The target was the ribosome-associated heat shock protein implicated in the recycling of the 50S subunit, from Sphingomonadales.

Target sequence: MRLDRLLVYLRLARTRSRACAFIEEGHIRLNGRHVRRAKEEIGIGDILVLPWGDGVRIIEILSLPDRRGPPGMARSHYRELDRSAQSAIAPNQTDD

Starting antibody Fv, numbered sequentially along each chain: VH: QVQLQESGPGLVKPSQTLSLTCTVSAYISDIFVDWNWIRQHPGKGLEWIGYIDSEGNTNYNPSLKSRVTISRDTSKNQFSLKLSSVTAADTAVYYCARRPIFTYFESWGQGTTLTVSS VL: DIQMTQSPSSLSASVGDRVTITCRASQNIYRNLAWYQQKPGKVPKPLIYSASYLESGVPSRFSGSGSGTDFTLTISSLQPEDVATYFCHQSRNVPLTFGAGTKLELK

The predicted pose of the binder on its target:
Amino acid sequence: MRLDRLLVYLRLARTRSRACAFIEEGHIRLNGRHVRRAKEEIGIGDILVLPWGDGVRIIEILSLPDRRGPPGMARSHYRELDRSAQSAIAPNQTDD
Amino acid sequence: QVQLQESGPGLVKPSQTLSLTCTVSAYISDIFVDWNWIRQHPGKGLEWIGYIDSEGNTNYNPSLKSRVTISRDTSKNQFSLKLSSVTAADTAVYYCARRPIFTYFESWGQGTTLTVSS
Amino acid sequence: DIQMTQSPSSLSASVGDRVTITCRASQNIYRNLAWYQQKPGKVPKPLIYSASYLESGVPSRFSGSGSGTDFTLTISSLQPEDVATYFCHQSRNVPLTFGAGTKLELK
């Protein structure tokens, strides 16, 4: 699946144009390498590292979306990885 | 290409603290990278010791956690390993390594041999 | 902890042979697996990352496959310079772990 479309479907970018710009600036790592192509292919188990605020978001692709769905559906396609523990953030767990 | 170089003593006495430093040719505060220590015992496999990230957060192998401290000095582009209370079992080649977050050890130092002997 | 089991532990093959080395993870690591080559007296050198992507400068006779728990490194036609020990490595969970290695020798 194309990275630019994936970012829109996962609600990590608002529009295709913003996703393309974000990718082409070289701010995203895919499995540890910089990516600049909006057409970059993404598969299940791939790890994306995105700049987010003052740090990074680390997400793992669990499944490929077929459309831009509601926010809950979008989040079901990926999970966040915790940099310090290097483990997936478990769904449905409550932080204190 | 990122270059890493370990430095430290070659010989340490039992019960002392091993101290190693890794000097790197790239910016150590790269937000996409963590900095690792790995060791290899004579004729054996590889054991990950731990890493430090761009924010100073550390993660250690549970088998060594009580004895390990990894730190960094951003002004010198260095990160360091301290391993306390060493025994003969700590005799190994010690490597520093650069890892893009959640991936593989992309770049390795040359390794430095540590011998623990009376 | 994720255990990585490599087989065989050692292997002899002739120049030109197809060589297959396997690695099994004790739990699903998806594609978070790398392969390293270590020649005697040298540091480990990355060969394969994300299970199947060749590191820059690695000859095309090397390939990786698999996902989940079962992974394979293949050398399509063994060359004399491929004599080494090969390690797999998982980067899914800490502690980061390696297979015990496969020592490859020429007959």
């Amino acid at each position: 699946m194309r990275l630019d479309r994936l970012l829109v479907y996962l609600r990590l970018a608002r529009t295709r144009s913003r996703a393309c710009a974000f990718i082409e600036e070289g701010h995203i790592r895919l499995n540890g390498r910089h990516v600049r192509r909006a057409k970059e292919e993404i598969g299940i188990g791939d790890i994306l590292v995105l700049p987010w605020g003052d740090g990074v978001r680390i997400i793992e692709i669990l499944s490929l979306p077929d459309r831009r769905g509601p926010p809950g559906m979008a989040r079901s396609h990926y999970r966040e990885l915790d940099r310090s523990a290097q483990s997936a953030i478990a769904p449905n767990q409550t932080d204190d | 290409q990122v270059q890493l170089q370990e430095s430290g003593p070659g010989l340490v006495k039992p019960s002392q603290t091993l101290s190693l430093t890794c000097t790197v040719s790239a910016y150590i505060s790269d937000i996409f990278v963590d900095w690792n220590w790995i060791r290899q015992h004579p004729g054996k496999g590889l054991e990950w010791i731990g890493y430090i990230d761009s924010e100073g957060n550390t993660n250690y192998n549970p088998s060594l956690k009580s004895r390990v401290t990894i730190s960094r000095d951003t002004s010198k582009n260095q990160f360091s390993l301290k391993l306390s209370s060493v025994t003969a079992a700590d005799t190994a080649v010690y490597y520093c390594a650069r890892r893009p977050i959640f991936t593989y050890f992309e770049s390795w130092g040359q390794g430095t041999t540590l011998t623990v002997s009376s | 902890d994720i255990q990585m089991t490599q087989s065989p532990s050692s292997l002899s093959a002739s120049v030109g042979d197809r060589v297959t080395i396997t690695c099994r993870a004790s739990q699903n690591i998806y594609r978070n697996l790398a392969w390293y080559q270590q020649k005697p007296g040298k540091v480990p050198k990355p060969l394969i990352y994300s299970a199947s992507y060749l590191e820059s400068g690695v000859p095309s006779r090397f390939s990786g496959s698999g996902s989940g728990t079962d992974f394979t490194l293949t050398i399509s036609s063994l060359q004399p310079e491929d004599v080494a020990t090969y390690f797999c490595h998982q980067s899914r969970n800490v502690p980061l772990t390696f297979g015990a290695g496969t020592k490859l020798e020429l007959k």

All structures and outcomes here were computed from predicted models of the interface, and none was measured.

## Mutant 1: heavy D30Y

Heavy D30Y replaced a CDR-H1 aspartate that only grazed target Arg29. In the prediction, it appeared detrimental to binding. The mutant could not be placed reliably on the target, but losing a negative charge near that arginine may have mattered.

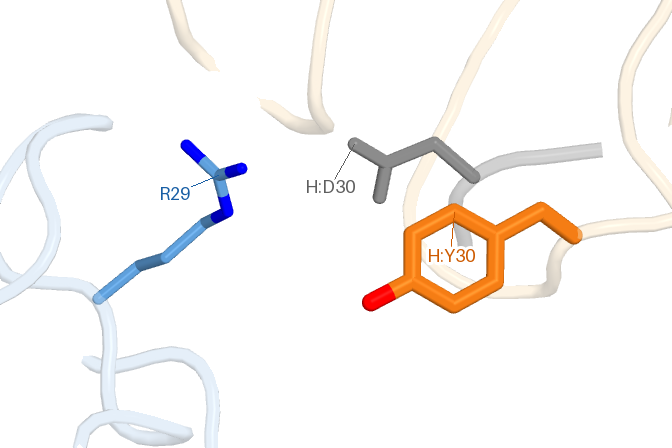
Heavy D30Y beside target Arg29, with the old side chain gray, the new one orange and the target blue. Only one of the repeated predictions is pictured each time, with dashes for its possible hydrogen bonds; the description keeps to bonds found in a majority of the models.

## Mutant 2: heavy D30Y/F32Y/P100L

Heavy D30Y returned with F32Y/P100L. Heavy Phe32 had rested against target Arg29, Val49, Pro51 and Val56, and heavy Pro100 against target Gly32. In this mutant, the predicted interaction was weakened. No dependable binding mode emerged, and since D30Y was already unfavorable alone, the other mutations could not be judged.

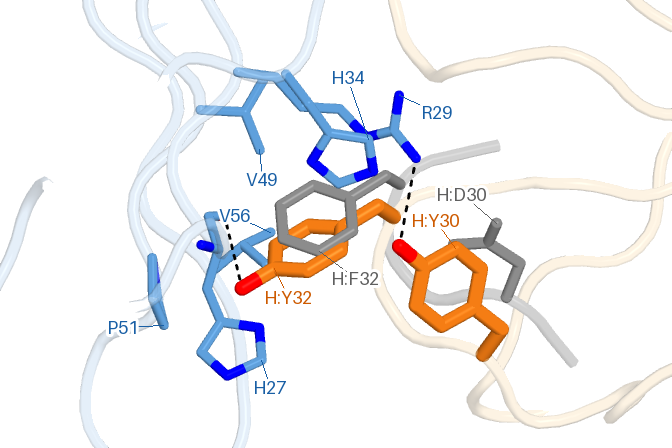
Heavy D30Y/F32Y with target Arg29, Val49, Pro51 and Val56.

## Mutant 3: heavy F32W, light N32D/R92K

Heavy F32W enlarged that same ring. Light N32D/R92K changed an asparagine brushing target Gly45 and Ile47, and an arginine salt-bridged to target Glu60 but close to target Arg79. With these mutations, the complex was expected to be less stable. Its geometry was uncertain, leaving the cause open.

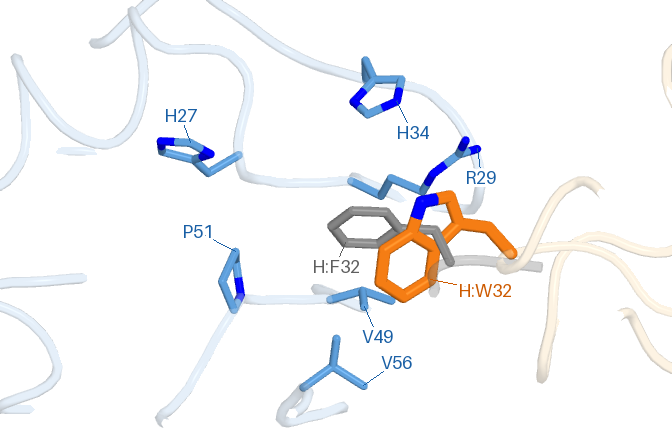
Heavy F32W with target Arg29, Val49, Pro51 and Val56.

## Mutant 4: heavy D30N/F102S/T103M

Heavy D30N neutralized the aspartate, while F102S/T103M altered CDR-H3. Heavy Phe102 had nestled among target Ile47, Ile58, Leu81, Arg83 and Gln86, and heavy Thr103 against target Asn31 and Gly32. This form was predicted to perform worse than the incumbent, still the starting design. New contacts could not be assigned, though serine would plausibly leave the ring's largely hydrophobic site unfilled.

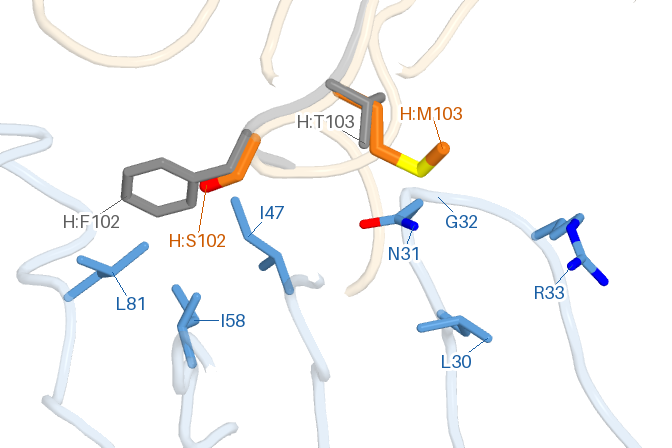
Heavy F102S/T103M overlaid on the incumbent's pose, with target Asn31, Gly32, Ile47, Ile58 and Leu81.

## Mutant 5: heavy R99Y

Heavy R99Y removed a CDR-H3 arginine that hydrogen-bonded to target Gln86. The mutation appeared to harm predicted binding. The model gave no trustworthy placement, but tyrosine probably could not reproduce the arginine's flexible, polar reach.

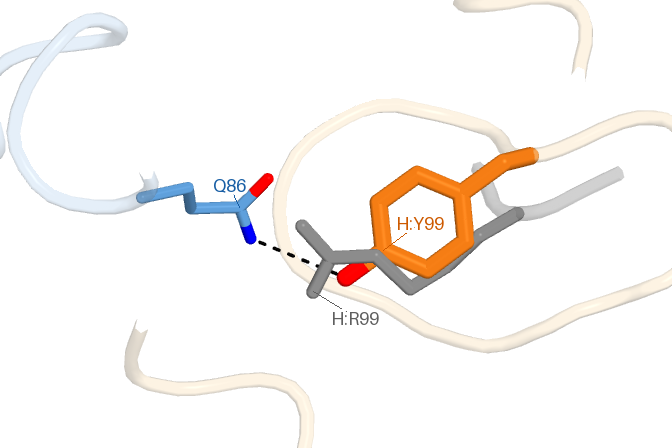
Heavy R99Y beside target Gln86.

## Mutant 6: heavy F32W/T103I, light L96F

Heavy F32W/T103I revisited the contacts around target Val49 and Asn31, while light L96F changed a leucine with no consistent partner. The modelled interaction was weakened in this mutant. Its contacts were unresolved; tryptophan may have been too bulky, but it was not tested alone.

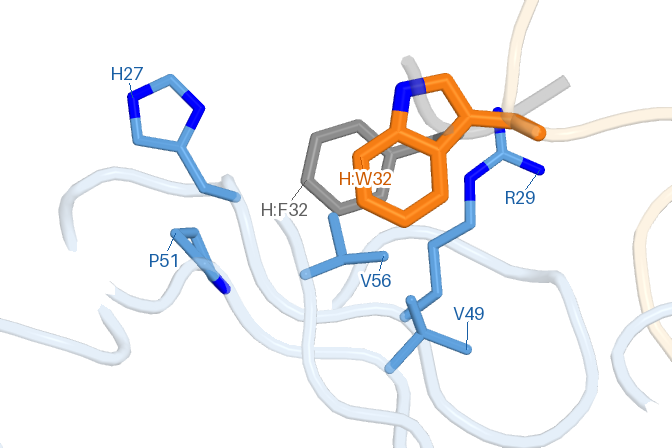
Heavy F32W with target His27, Arg29, Val49, Pro51 and Val56.

## Mutant 7: heavy I28T/P100W, light Y30H

Heavy I28T/P100W replaced an isoleucine without lasting target contact and the proline against target Gly32. Light Y30H changed a ring lying on target Gly45. Once the binder acquired these, the computed complex was less stable. No clear pose explained this, although tryptophan could have crowded a close approach to the target's backbone.

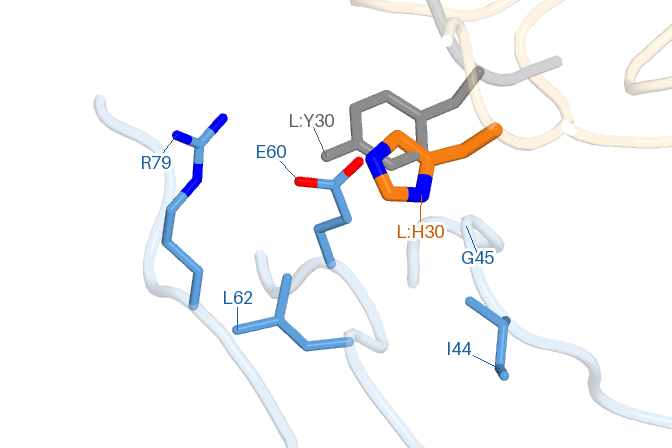
Light Y30H with target Ile44, Gly45, Leu62 and Arg79.

## Mutant 8: heavy Y51F/R99T, light Y49F

Heavy Y51F/R99T changed residues hydrogen-bonded to the target's Arg83 backbone and Gln86, respectively. Light Y49F altered a framework tyrosine against target Arg33. In the model, this form fared worse than the incumbent. Its orientation was uncertain, but the result with R99Y made the loss of heavy Arg99 a reasonable suspect.

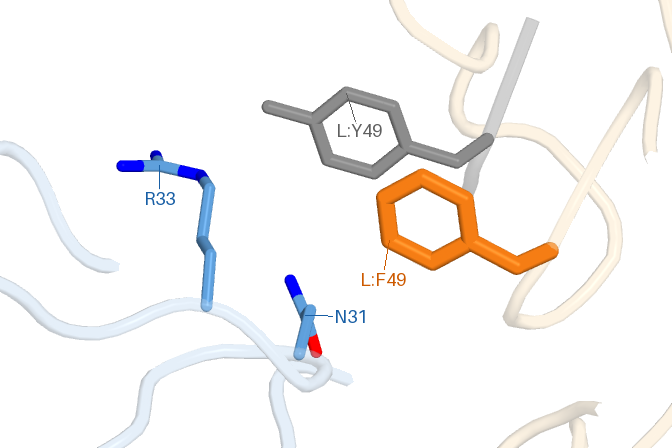
Light Y49F with target Asn31 and Arg33.

## Mutant 9: heavy Y51A, light R92Q/L96R

Heavy Y51A truncated the tyrosine bonded to the target's Arg83 backbone. Light R92Q/L96R removed the arginine paired with target Glu60 and introduced another at a previously unengaged position. The combination appeared detrimental to modelled binding. Without reliable contacts, the effects of lost bulk and relocated charge could not be separated.

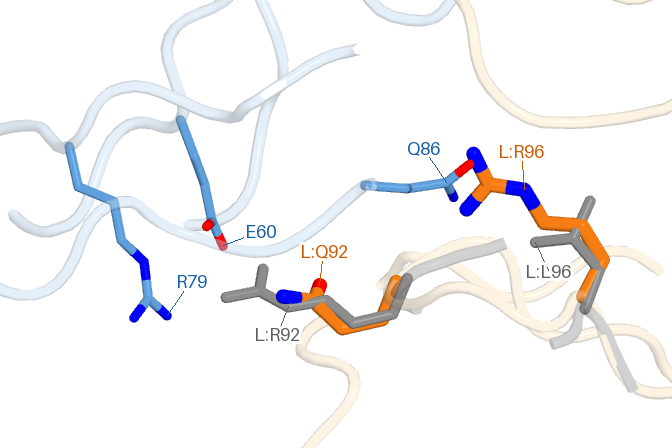
Light R92Q/L96R overlaid on the incumbent's pose, with target Glu60, Arg79 and Gln86.

## Mutant 10: heavy N59A/R99H, light R92K

Heavy N59A/R99H replaced hydrogen-bonding partners of the target's Ser84 backbone and Gln86, and light R92K swapped the base facing target Glu60. Here the predicted interaction was weakened. No convincing arrangement was found, though replacing heavy Arg99 may again have contributed.

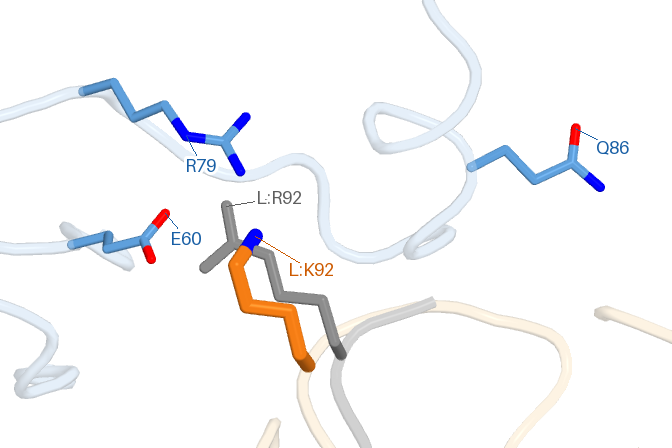
Light R92K with target Glu60, Arg79 and Gln86.

## Mutant 11: heavy D30W/I31Q/P100S

Heavy D30W/I31Q/P100S changed the aspartate near target Arg29, the isoleucine against target Val56 and the proline against target Gly32. Heavy Ile31 had also made a backbone hydrogen bond to target Arg83. Given these mutations, the complex was expected to lose stability. The pose was ill-defined, and lost charge or lost nonpolar packing could each have been responsible.

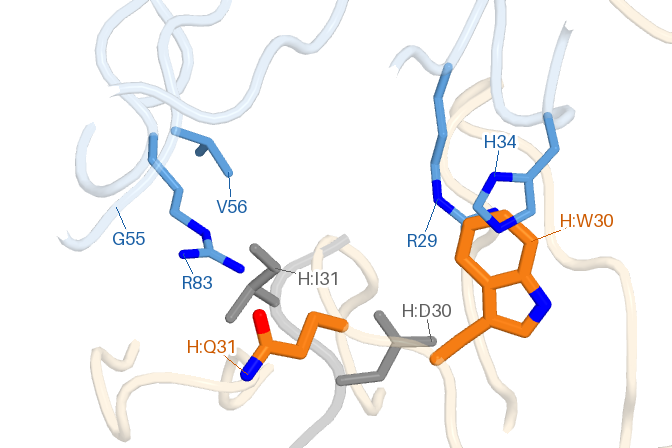
Heavy D30W/I31Q overlaid on the incumbent's pose, with target Arg29, Val56 and Arg83.

## Mutant 12: heavy E55L

Heavy E55L replaced a CDR-H2 glutamate in marginal contact with target Arg83. This form was predicted to perform far better than the incumbent, and took its place.

Heavy Leu55 merely brushed target Asp54. Elsewhere, heavy Val33 gained a backbone hydrogen bond to target Arg83, heavy Phe102 lost its packing against that arginine, and heavy Arg98 no longer sat near the like charge of target Arg29. Leucine's own contact hardly explained so large a gain. Removing a poorly paired acid near target Asp54 may have relieved repulsion and let the loops settle.

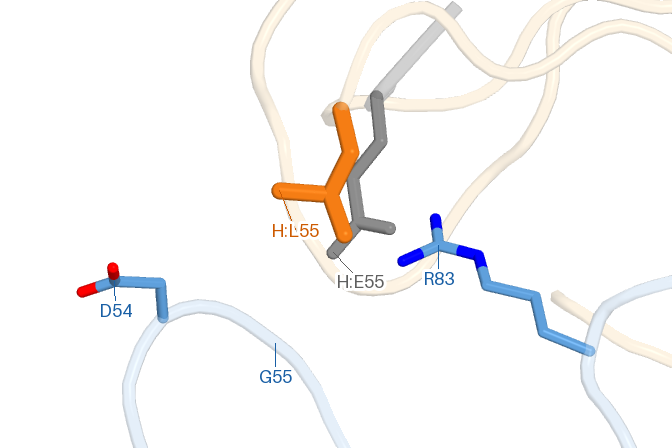
Heavy E55L with target Asp54, Gly55 and Arg83.

## Mutant 13: heavy Y51F, light N32D/R92G

Heavy Y51F and light N32D/R92G were added to the E55L design. There, heavy Tyr51 skimmed target Arg83, and light Asn32 skimmed target Ile47 and Glu60. Light Arg92 still bridged to target Glu60 while lying near target Arg79. The set appeared beneficial to predicted binding and was carried forward.

The pose shifted. Heavy Phe51 lay against target Gln86, which light Gly92 just reached, and light Asp32 formed a salt bridge with target Arg79 despite the nearby negative charge of target Glu60. Heavy Asp30 paired with target Arg29, heavy Phe102 regained target Arg83, and light Tyr30 met target Leu62. In exchange, heavy Ile31 left target Val56, heavy Phe32 left target Pro51, and the heavy Val33 hydrogen bond disappeared.

Complementing target Arg79 may have been worth more than pairing with target Glu60, although no mutation was isolated. Both Y51F and N32D had occurred in losing combinations, so their company evidently mattered.

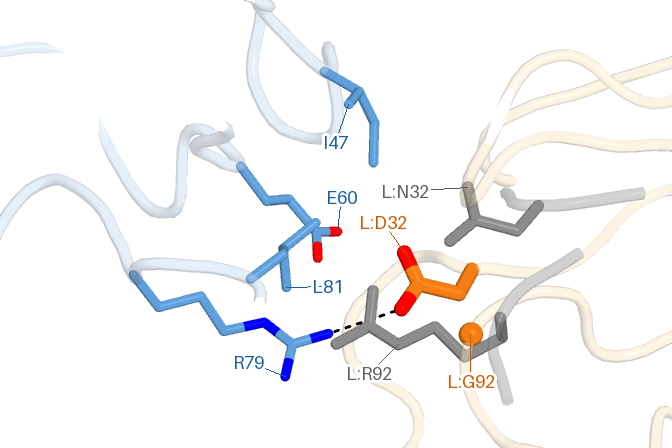
Light N32D/R92G with target Ile47, Glu60, Arg79 and Leu81.

## Mutant 14: heavy R99V/F102L, light Y53L

Heavy R99V/F102L replaced the arginine bonded to target Gln86 and the ring contacting target Ile58, Leu81, Arg83 and Gln86. Light Y53L removed a tyrosine hydrogen-bonded to the backbone of target Ile44. In this mutant, the computed interaction was greatly weakened. No credible pose remained, perhaps because aliphatic side chains could supply neither those hydrogen bonds nor the ring's broad surface.

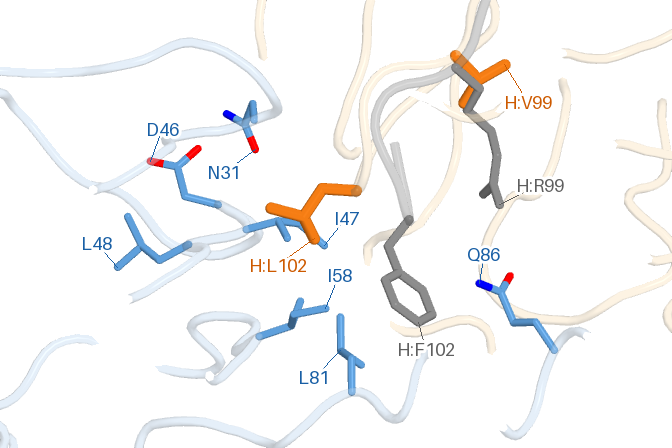
Heavy R99V/F102L overlaid on the incumbent's pose, with target Ile47, Ile58, Leu81 and Gln86.

## Mutant 15: heavy D30E/S54D, light S91A

Heavy D30E/S54D lengthened the acid paired with target Arg29 and replaced a serine at the edge of target Arg83. Light S91A changed a residue that by then had no persistent target contact. With these mutations, the complex was expected to be more stable, and the mutant became the incumbent.

Heavy Glu30 kept the salt bridge, heavy Asp54 formed a new one with target Arg83, and light Ala91 stayed unengaged. Heavy Thr103 picked up target Ile47, while heavy Ile31 lost its backbone bond to target Arg83. The added charge pair was a plausible source of the gain, though it was not tested separately.

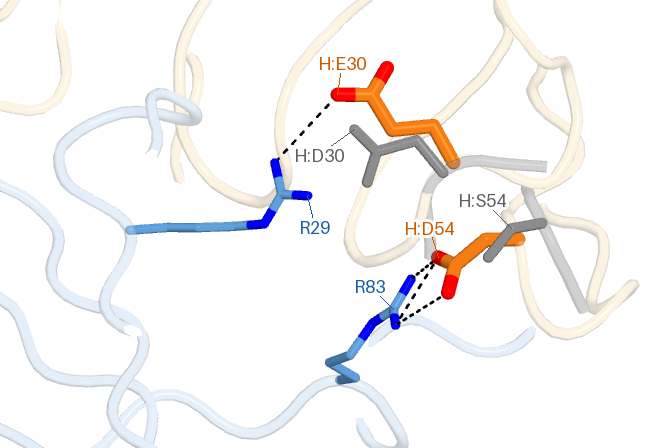
Heavy D30E/S54D with target Arg29 and Arg83.

## The resulting design

Mutant 15 was the best overall, carrying heavy D30E/Y51F/S54D/E55L and light N32D/S91A/R92G. It was predicted to bind far better than the starting design, with moderate confidence in the modelled interface.

Final sequence: VH: QVQLQESGPGLVKPSQTLSLTCTVSAYISEIFVDWNWIRQHPGKGLEWIGFIDDLGNTNYNPSLKSRVTISRDTSKNQFSLKLSSVTAADTAVYYCARRPIFTYFESWGQGTTLTVSS VL: DIQMTQSPSSLSASVGDRVTITCRASQNIYRDLAWYQQKPGKVPKPLIYSASYLESGVPSRFSGSGSGTDFTLTISSLQPEDVATYFCHQAGNVPLTFGAGTKLELK

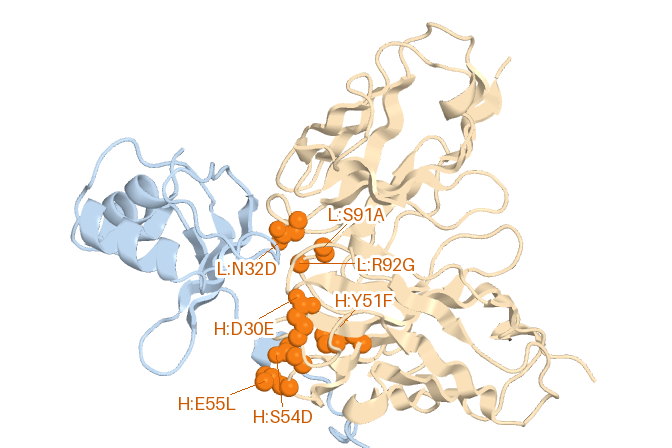
The whole final complex, with the target pale blue, the binder pale orange and side chains that differ from the start as orange spheres.

## What the target wanted

The predictions favored acids placed to meet the target's arginines: heavy Glu30 at target Arg29, heavy Asp53 and Asp54 at target Arg83, and light Asp32 at target Arg79, accompanied by glycine at light position 92. Placement mattered, since leucine was much preferred to glutamate at heavy position 55 and ultimately rested against target Arg83.

The favored designs also kept their hydrophobic contacts, with heavy Phe32 on target Val49 and Val56, heavy Ile101 on target Ile58, and heavy Phe102 on target Ile58 and Leu81. Compact heavy Pro100 and Thr103 lay against the target's Asn31–Gly32 loop. In the final model, light Arg31, Ser50 and Tyr53 hydrogen-bonded to the target backbone at Ile44 and Gly45, while heavy Phe51 and Asn59 engaged target Gln86.

The clearest substitutions to avoid were tyrosines at heavy positions 30 and 99, where the predictions preferred an acid and arginine, respectively. Replacing heavy Phe32, Pro100, Phe102 or Thr103 was also disfavored, though that evidence came only from combined mutations.